Designing a minibinder against a DUF835 domain protein

The target is a DUF835 domain-containing protein from Thermococcus celer.

Target sequence: MKKDLKSFWISNTICKHCIPPRTLLESLEELAEEELEVILIENLEALYLVAKDFKSFYLKLTKLRDLSIQKKHYLVLSVNKDILENGEWDILTSEFKYIP

Starting binder: QFNFIVLRPPPDVDVSAAPGVEVIIPKERAPDMRATRELVVDGDNATLTLTLEMEIDGRDIEIDVTYSKDGATIEARDKDGNLIDLMPVIADPN

Computed backbone of the complex, before any changes:
Amino acid sequence: MKKDLKSFWISNTICKHCIPPRTLLESLEELAEEELEVILIENLEALYLVAKDFKSFYLKLTKLRDLSIQKKHYLVLSVNKDILENGEWDILTSEFKYIP
Amino acid sequence: QFNFIVLRPPPDVDVSAAPGVEVIIPKERAPDMRATRELVVDGDNATLTLTLEMEIDGRDIEIDVTYSKDGATIEARDKDGNLIDLMPVIADPN
């Protein structure tokens, strides 16, 4: 019986446990086996900071969501909303369910 | 039986001093879930614990993510309360 939790850094550093933010979707597709049940992405603000603007960041989030639905993974996201500008939190929670 | 991938920010991002950590999930695939946050401050040290309680396909799981200046730890338990074995969190990606 296998219980397994794998942890990766979102980083451009070349390392065994590093996933570059620009290829995150491709890396998750390679790592996401059909037996994988939950993907937790901590501190999404790291993706926002490298995305140049909110629109690009949001597009990546919707693609992550689409991947999780296709592969039947539960996707759980955490974000520090204090780094978001006015209106951005409202946009996020219009498309994603907020767990208060 | 749970298989997880956890994606984390680089270790030089300090998120432990701010209670602004919030949880969102896709509306299209939303398990029964609770999230709680606890901040403990002891002098100059702050520890933020995010606890996620989820029911997935009739199975209960609890995930505790603890943030501090020394990094972050993740602990998960199944429906019987057993700790799920964790791979060590690497403080330096190299």

Every structure and binding effect described here comes from computation, not from experiment.

The first mutant is R8K/E28W/I90Y. In the binder, Arg8 pairs its backbone with target Phe8 and Ile10 and forms a salt bridge to target Glu42. Binder Glu28 rests on target Ile69, and binder Ile90 hydrogen-bonds to target Trp9. The mutant scores far below the starting design, which remains our template. Trp28 keeps its partner, but Lys8 holds only target Trp9, and Tyr90 merely grazes target His17. The lost pairing and salt bridge may explain the drop, though no edit is tested alone.

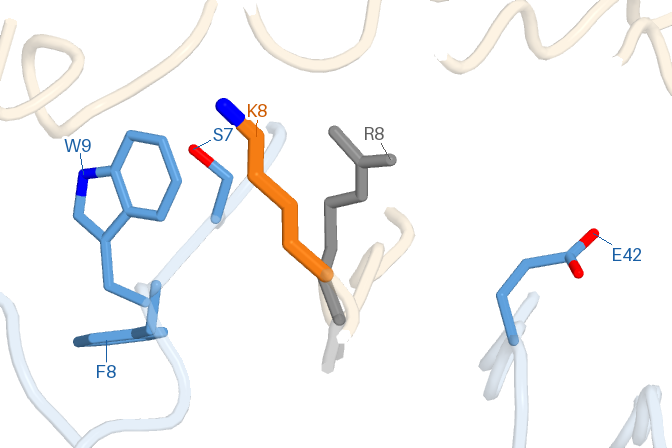
R8K, with the old side chain in gray, the new one in orange, and target Ser7, Phe8, Trp9 and Glu42 in blue. Throughout, dashed lines are the polar contacts of just the one model drawn; the text follows the consensus of the predictions, so the two can differ.

Next is I5S/A18L/P88V. Ile5, in the binder's first strand, lies against target Phe8, Leu31 and Leu36 and pairs with target Val38 and Leu40. Binder Ala18 and Pro88 make little or no contact. This mutant outperforms the template in silico and replaces it.

The pose shifts. The binder's last strand moves into the site its first strand occupied, with Val88 pairing with target Lys6 and Phe8 and touching target Leu40. Ser5 now meets target Leu5 and Ser7, while Leu18 has no steady partner. Proline lacks a backbone NH, so replacing it plausibly frees the last strand to pair, while serine may loosen the first strand's hold.

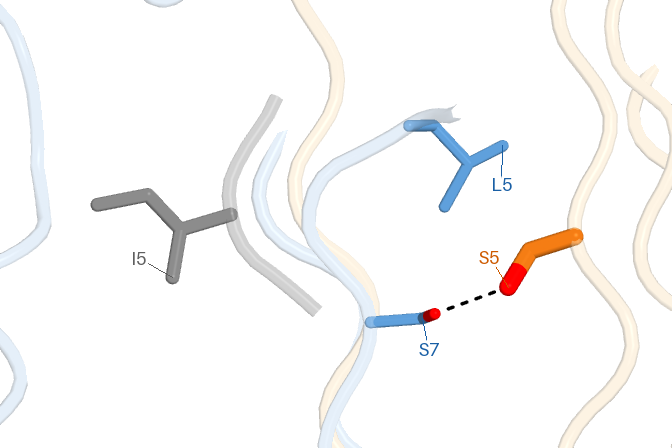
I5S near target Leu5 and Ser7, with the old binder laid onto the new pose.

In D12V/I25D/R29N, the binder's Asp12 starts out hydrogen-bonded to target Ser11, Asn12 and Thr13. Its Ile25 sits against target Val76 and Ile99, and its Arg29 bonds to the backbone of target Lys72 and His73. The mutant comes out far behind in the prediction. No reliable pose emerges, so we cannot read new contacts. Placing a charge against nonpolar side chains is one likely cost, and losing the loop hydrogen bonds is another.

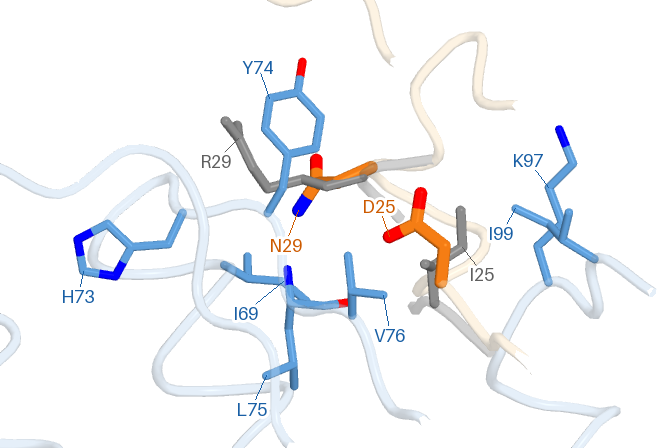
I25D and R29N, with target Ile69, His73, Tyr74, Val76 and Ile99 among the residues drawn.

Now consider Q1S/D85I/P93A. Binder Gln1 has no steady partner, and binder Pro93 only brushes target Ala46. Binder Asp85 pairs with target Glu37 and Val38, close to the like charges of target Glu35 and Glu37. The mutant scores level with the template, which stays. Ile85 keeps the pairing and adds target Lys3, while the other positions remain peripheral. The backbone may matter more here than the charge.

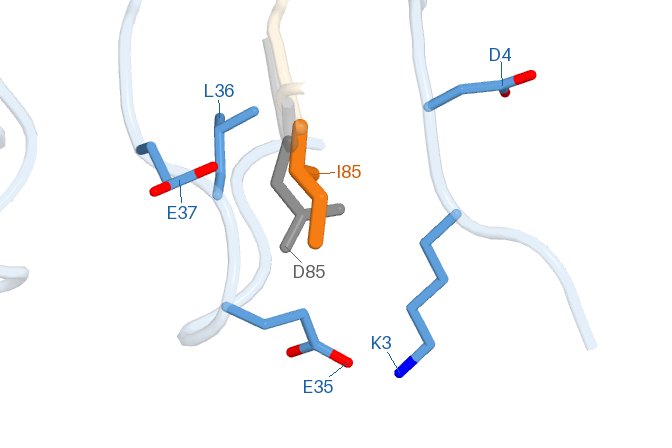
D85I beside target Lys3, Glu35, Leu36 and Glu37.

P10T changes a binder loop proline that touches target Trp9, Ser11, Thr13 and Cys18. The prediction hardly moves, and we keep proline. Thr10 makes no lasting contact, which suggests that this packing contributes little.

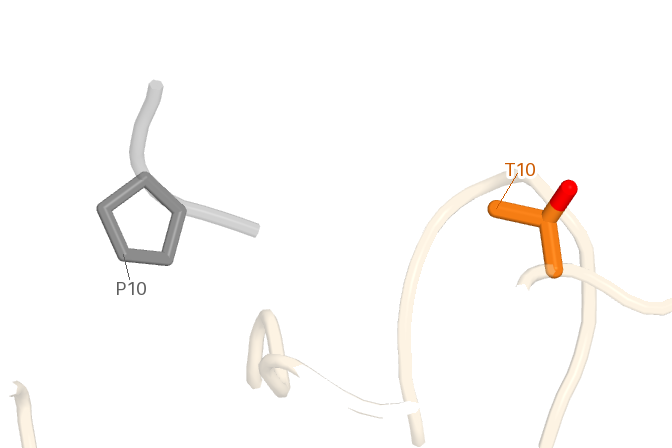
P10T, with the old binder laid onto the new pose and no target residue near enough to draw.

N3D alters a residue in the binder's first strand that leans on target Leu5. In silico it is a draw, so Asn3 stays. Asp3 loses the contact, which is apparently dispensable.

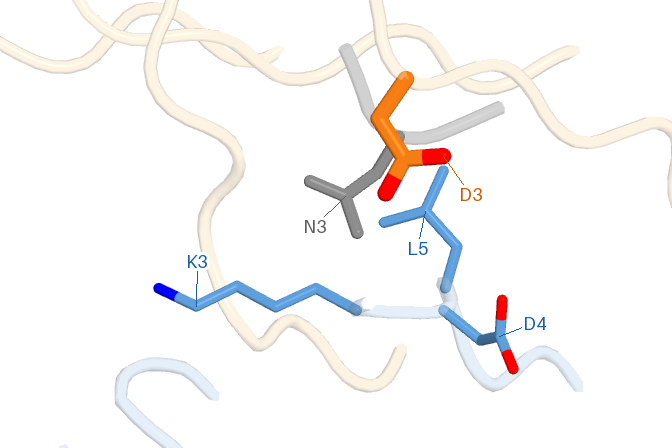
N3D alongside target Lys3, Asp4 and Leu5.

With L83K, we change a binder loop leucine lying against target Lys3. Mutant and template score about equally, and the edit is dropped. Lys83 only skims target Lys3 and Glu37, gaining no salt bridge, as might be expected at an exposed edge.

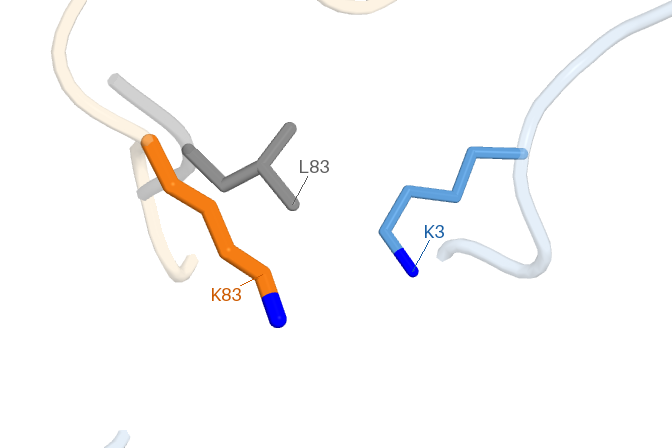
L83K next to target Lys3.

F2H/L83M/M87N edits the binder's unengaged Phe2, that same Leu83, and Met87 in the last strand. Met87 nestles among target Lys6, Phe8, Leu31 and Leu36 and pairs with target Val38 and Leu40. The mutant underperforms the template in silico and is set aside. The pose shifts, leaving Asn87 hydrogen-bonded to target Asp4 and both His2 and Met83 without steady partners. A short polar amide probably suits methionine's greasy site poorly, although the other edits may contribute.

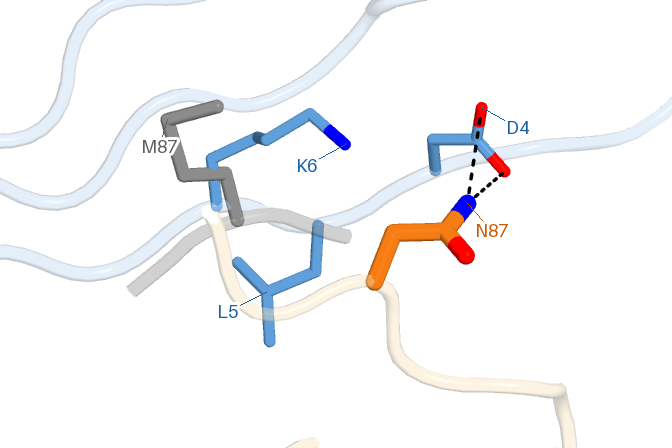
M87N with target Asp4, Leu5 and Lys6, the old binder laid onto the new pose.

Then comes M33I/I63F/P93W. Binder Met33 contacts target Val76 and Ile99, binder Ile63 just reaches target Val38 and Leu40, and binder Pro93 brushes target Ala46. The prediction puts the mutant on a par with the template, which we retain. Ile33 keeps both partners, Phe63 settles on target Val38, and Trp93 on target Ala46. These sites seem to accept other nonpolar side chains without rewarding extra bulk.

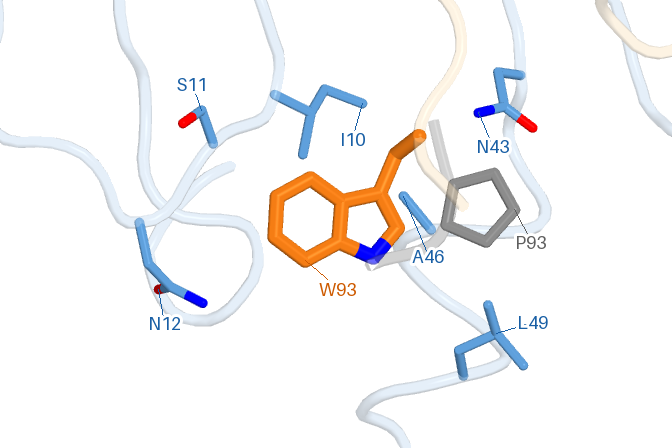
P93W among target Ile10, Ser11, Asn12, Asn43, Ala46 and Leu49.

L86R replaces a leucine in the binder's last strand that touches target Leu5 and Val38. It scores neither above nor below the template to any real degree, and is not kept. Yet the pose shifts: Arg86 makes a backbone hydrogen bond to target His17, and binder Ile63 and Ala76 now cover target Leu5. The rearrangement may compensate, so this does not show that the leucine's site accepts a charge.

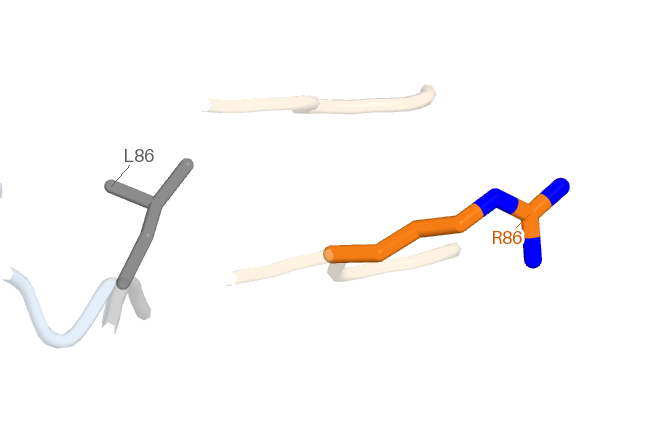
L86R, with the old binder laid onto the new pose and no target residue within drawing range.

In S5T/L86I/V88I, we start from binder Ser5 bonded to target Ser7, binder Leu86 against target Leu5 and Val38, and binder Val88 against target Leu40. The result is a tie in silico, leaving the template unchanged. Thr5 only grazes target Ser7, but both isoleucines preserve the packing and pair with the target's backbone. Branched nonpolar residues generally suit strands, which may explain the tolerance.

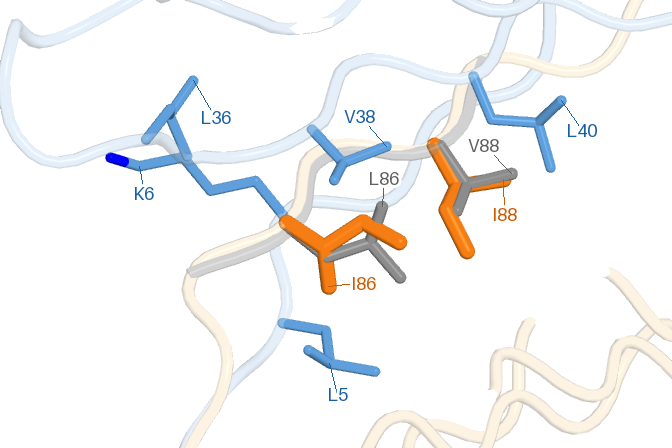
V88I and L86I with target Leu5, Lys6, Leu36, Val38 and Leu40.

The mutant K27V/R59L/I74M follows. Binder Lys27 hydrogen-bonds to the backbone of target Thr93 and Ser94, binder Arg59 forms a salt bridge with target Glu37, and binder Ile74 touches target Leu5. It comes out behind in the prediction and is discarded. Val27 touches target Phe96 and Lys97 without those hydrogen bonds, Leu59 trades the salt bridge for contact with target Lys3, and Met74 keeps its partner. Losing the polar links is a plausible cause.

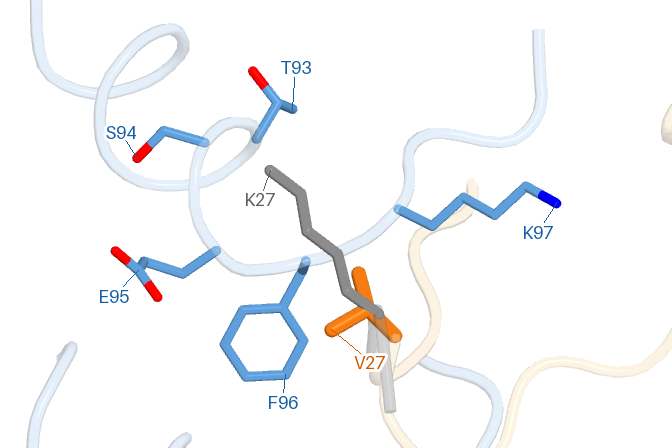
K27V beside target Thr93, Ser94, Glu95, Phe96 and Lys97.

V6E changes a valine in the binder's first strand that has no steady target contact in this pose. The mutant scores above the template and takes its place. Glu6 has no steady partner either, so the contacts do not explain the gain. Perhaps a charged residue makes this strand less suited to its former nonpolar site.

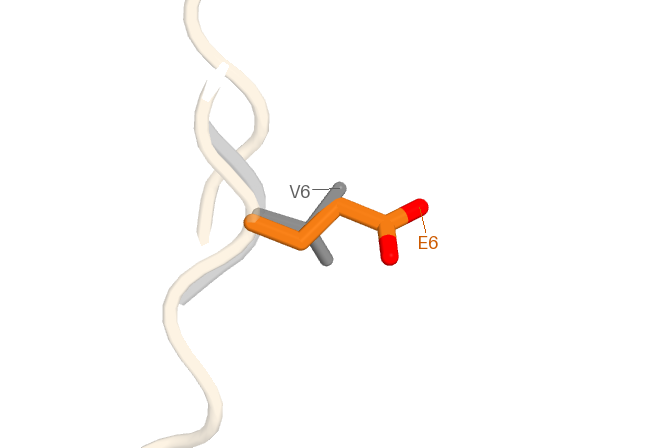
V6E, with no target residue close enough to be drawn.

For R8G/D57R/I74S, the binder's Arg8 now makes a backbone hydrogen bond to target Trp9, its Asp57 bonds to target Tyr74, and its Ile74 touches target Leu5. In silico, the mutant underperforms, and the template stands. Gly8, Arg57 and Ser74 each make only glancing contact. Lost hydrogen bonds and thinner nonpolar cover could both be responsible.

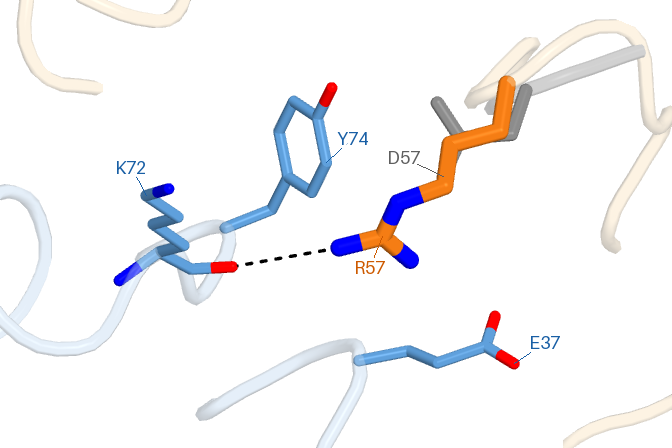
D57R near target Glu37, Lys72 and Tyr74.

Take V13Y/R29M/M54Y. Binder Val13 rests on target Trp9, binder Arg29 hydrogen-bonds to target Lys72, His73 and Tyr74, and binder Met54 lies against target Val38 and Val76. This mutant scores far below the template and is not carried forward. Tyr13 leaves the tryptophan, Met29 touches target Tyr74 and Leu75 without hydrogen bonding, and Tyr54 swaps both valines for target Tyr74. Both mutants lacking Arg29 fare very poorly, which hints at its importance, though each carries other edits.

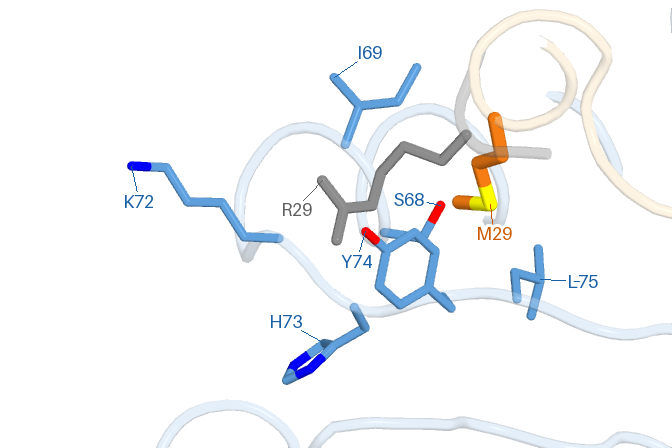
R29M amid target Ser68, Ile69, Lys72, His73, Tyr74 and Leu75.

V13E/D85I/V88T revisits binder Val13 on target Trp9 and binder Val88 on target Leu40, along with binder Asp85, which in this template has a salt bridge to target Lys3. The prediction places it behind the template. Glu13 loses contact, Ile85 gives up the salt bridge and its pairing with target Glu37, and Thr88 keeps its pairing but loses target Leu40. Since D85I was tolerated in an earlier mutant, the two polar replacements are the likelier cause, although the template has since changed.

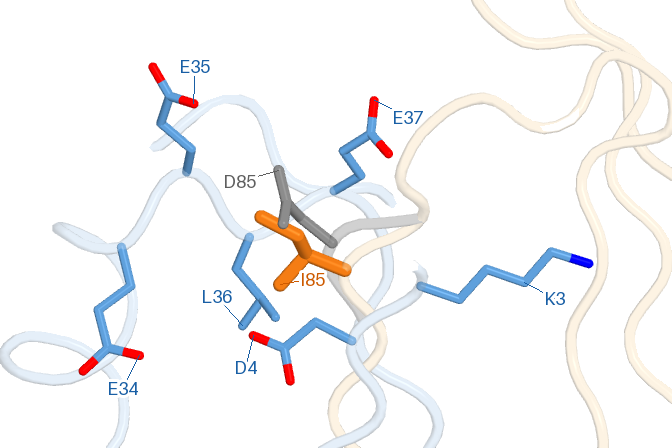
D85I with target Lys3, Asp4, Glu34, Glu35, Leu36 and Glu37.

The best design overall carries I5S/V6E/A18L/P88V. It outperforms the starting binder in silico, and its interface is predicted with confidence.

Final binder: QFNFSELRPPPDVDVSALPGVEVIIPKERAPDMRATRELVVDGDNATLTLTLEMEIDGRDIEIDVTYSKDGATIEARDKDGNLIDLMVVIADPN

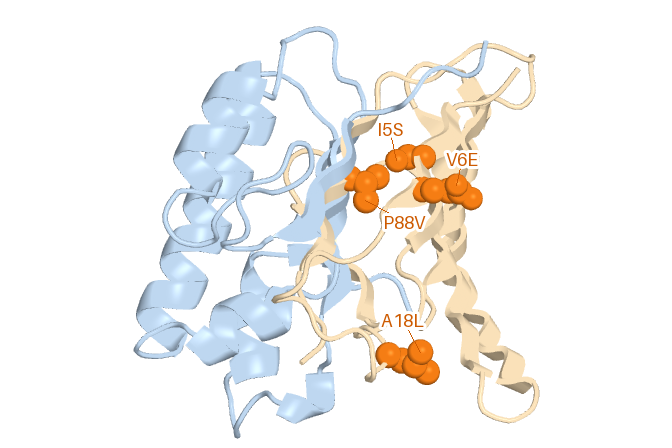
The final complex, with the target in pale blue, the binder in pale orange, and side chains that differ from the start as orange spheres.

So what does this target want? The predictions favor a binder that pairs strands with it in two places. Binder residues 85 to 91 run between the target's Lys6 to Ile10 and Glu37 to Glu42, with a nonpolar side chain such as methionine at 87 and valine or isoleucine at 88. Binder residues 22 to 25 pair with target Leu77, Val79, Lys97 and Ile99, with nonpolar Ile24 and Ile25 filling the space.

Around these strands, the predictions favor Lys27 and Arg29 reaching the target's backbone, Asp57 on target Tyr74, Arg59 opposite target Glu37, and modest nonpolar residues at binder positions 13, 54 and 74. Glutamate is preferred to valine at binder position 6, despite making no steady contact. Most of these preferences rest on combined edits, but they suggest avoiding proline within the last strand, polar groups on the nonpolar patches, and the loss of the long, basic side chains that bond to the target.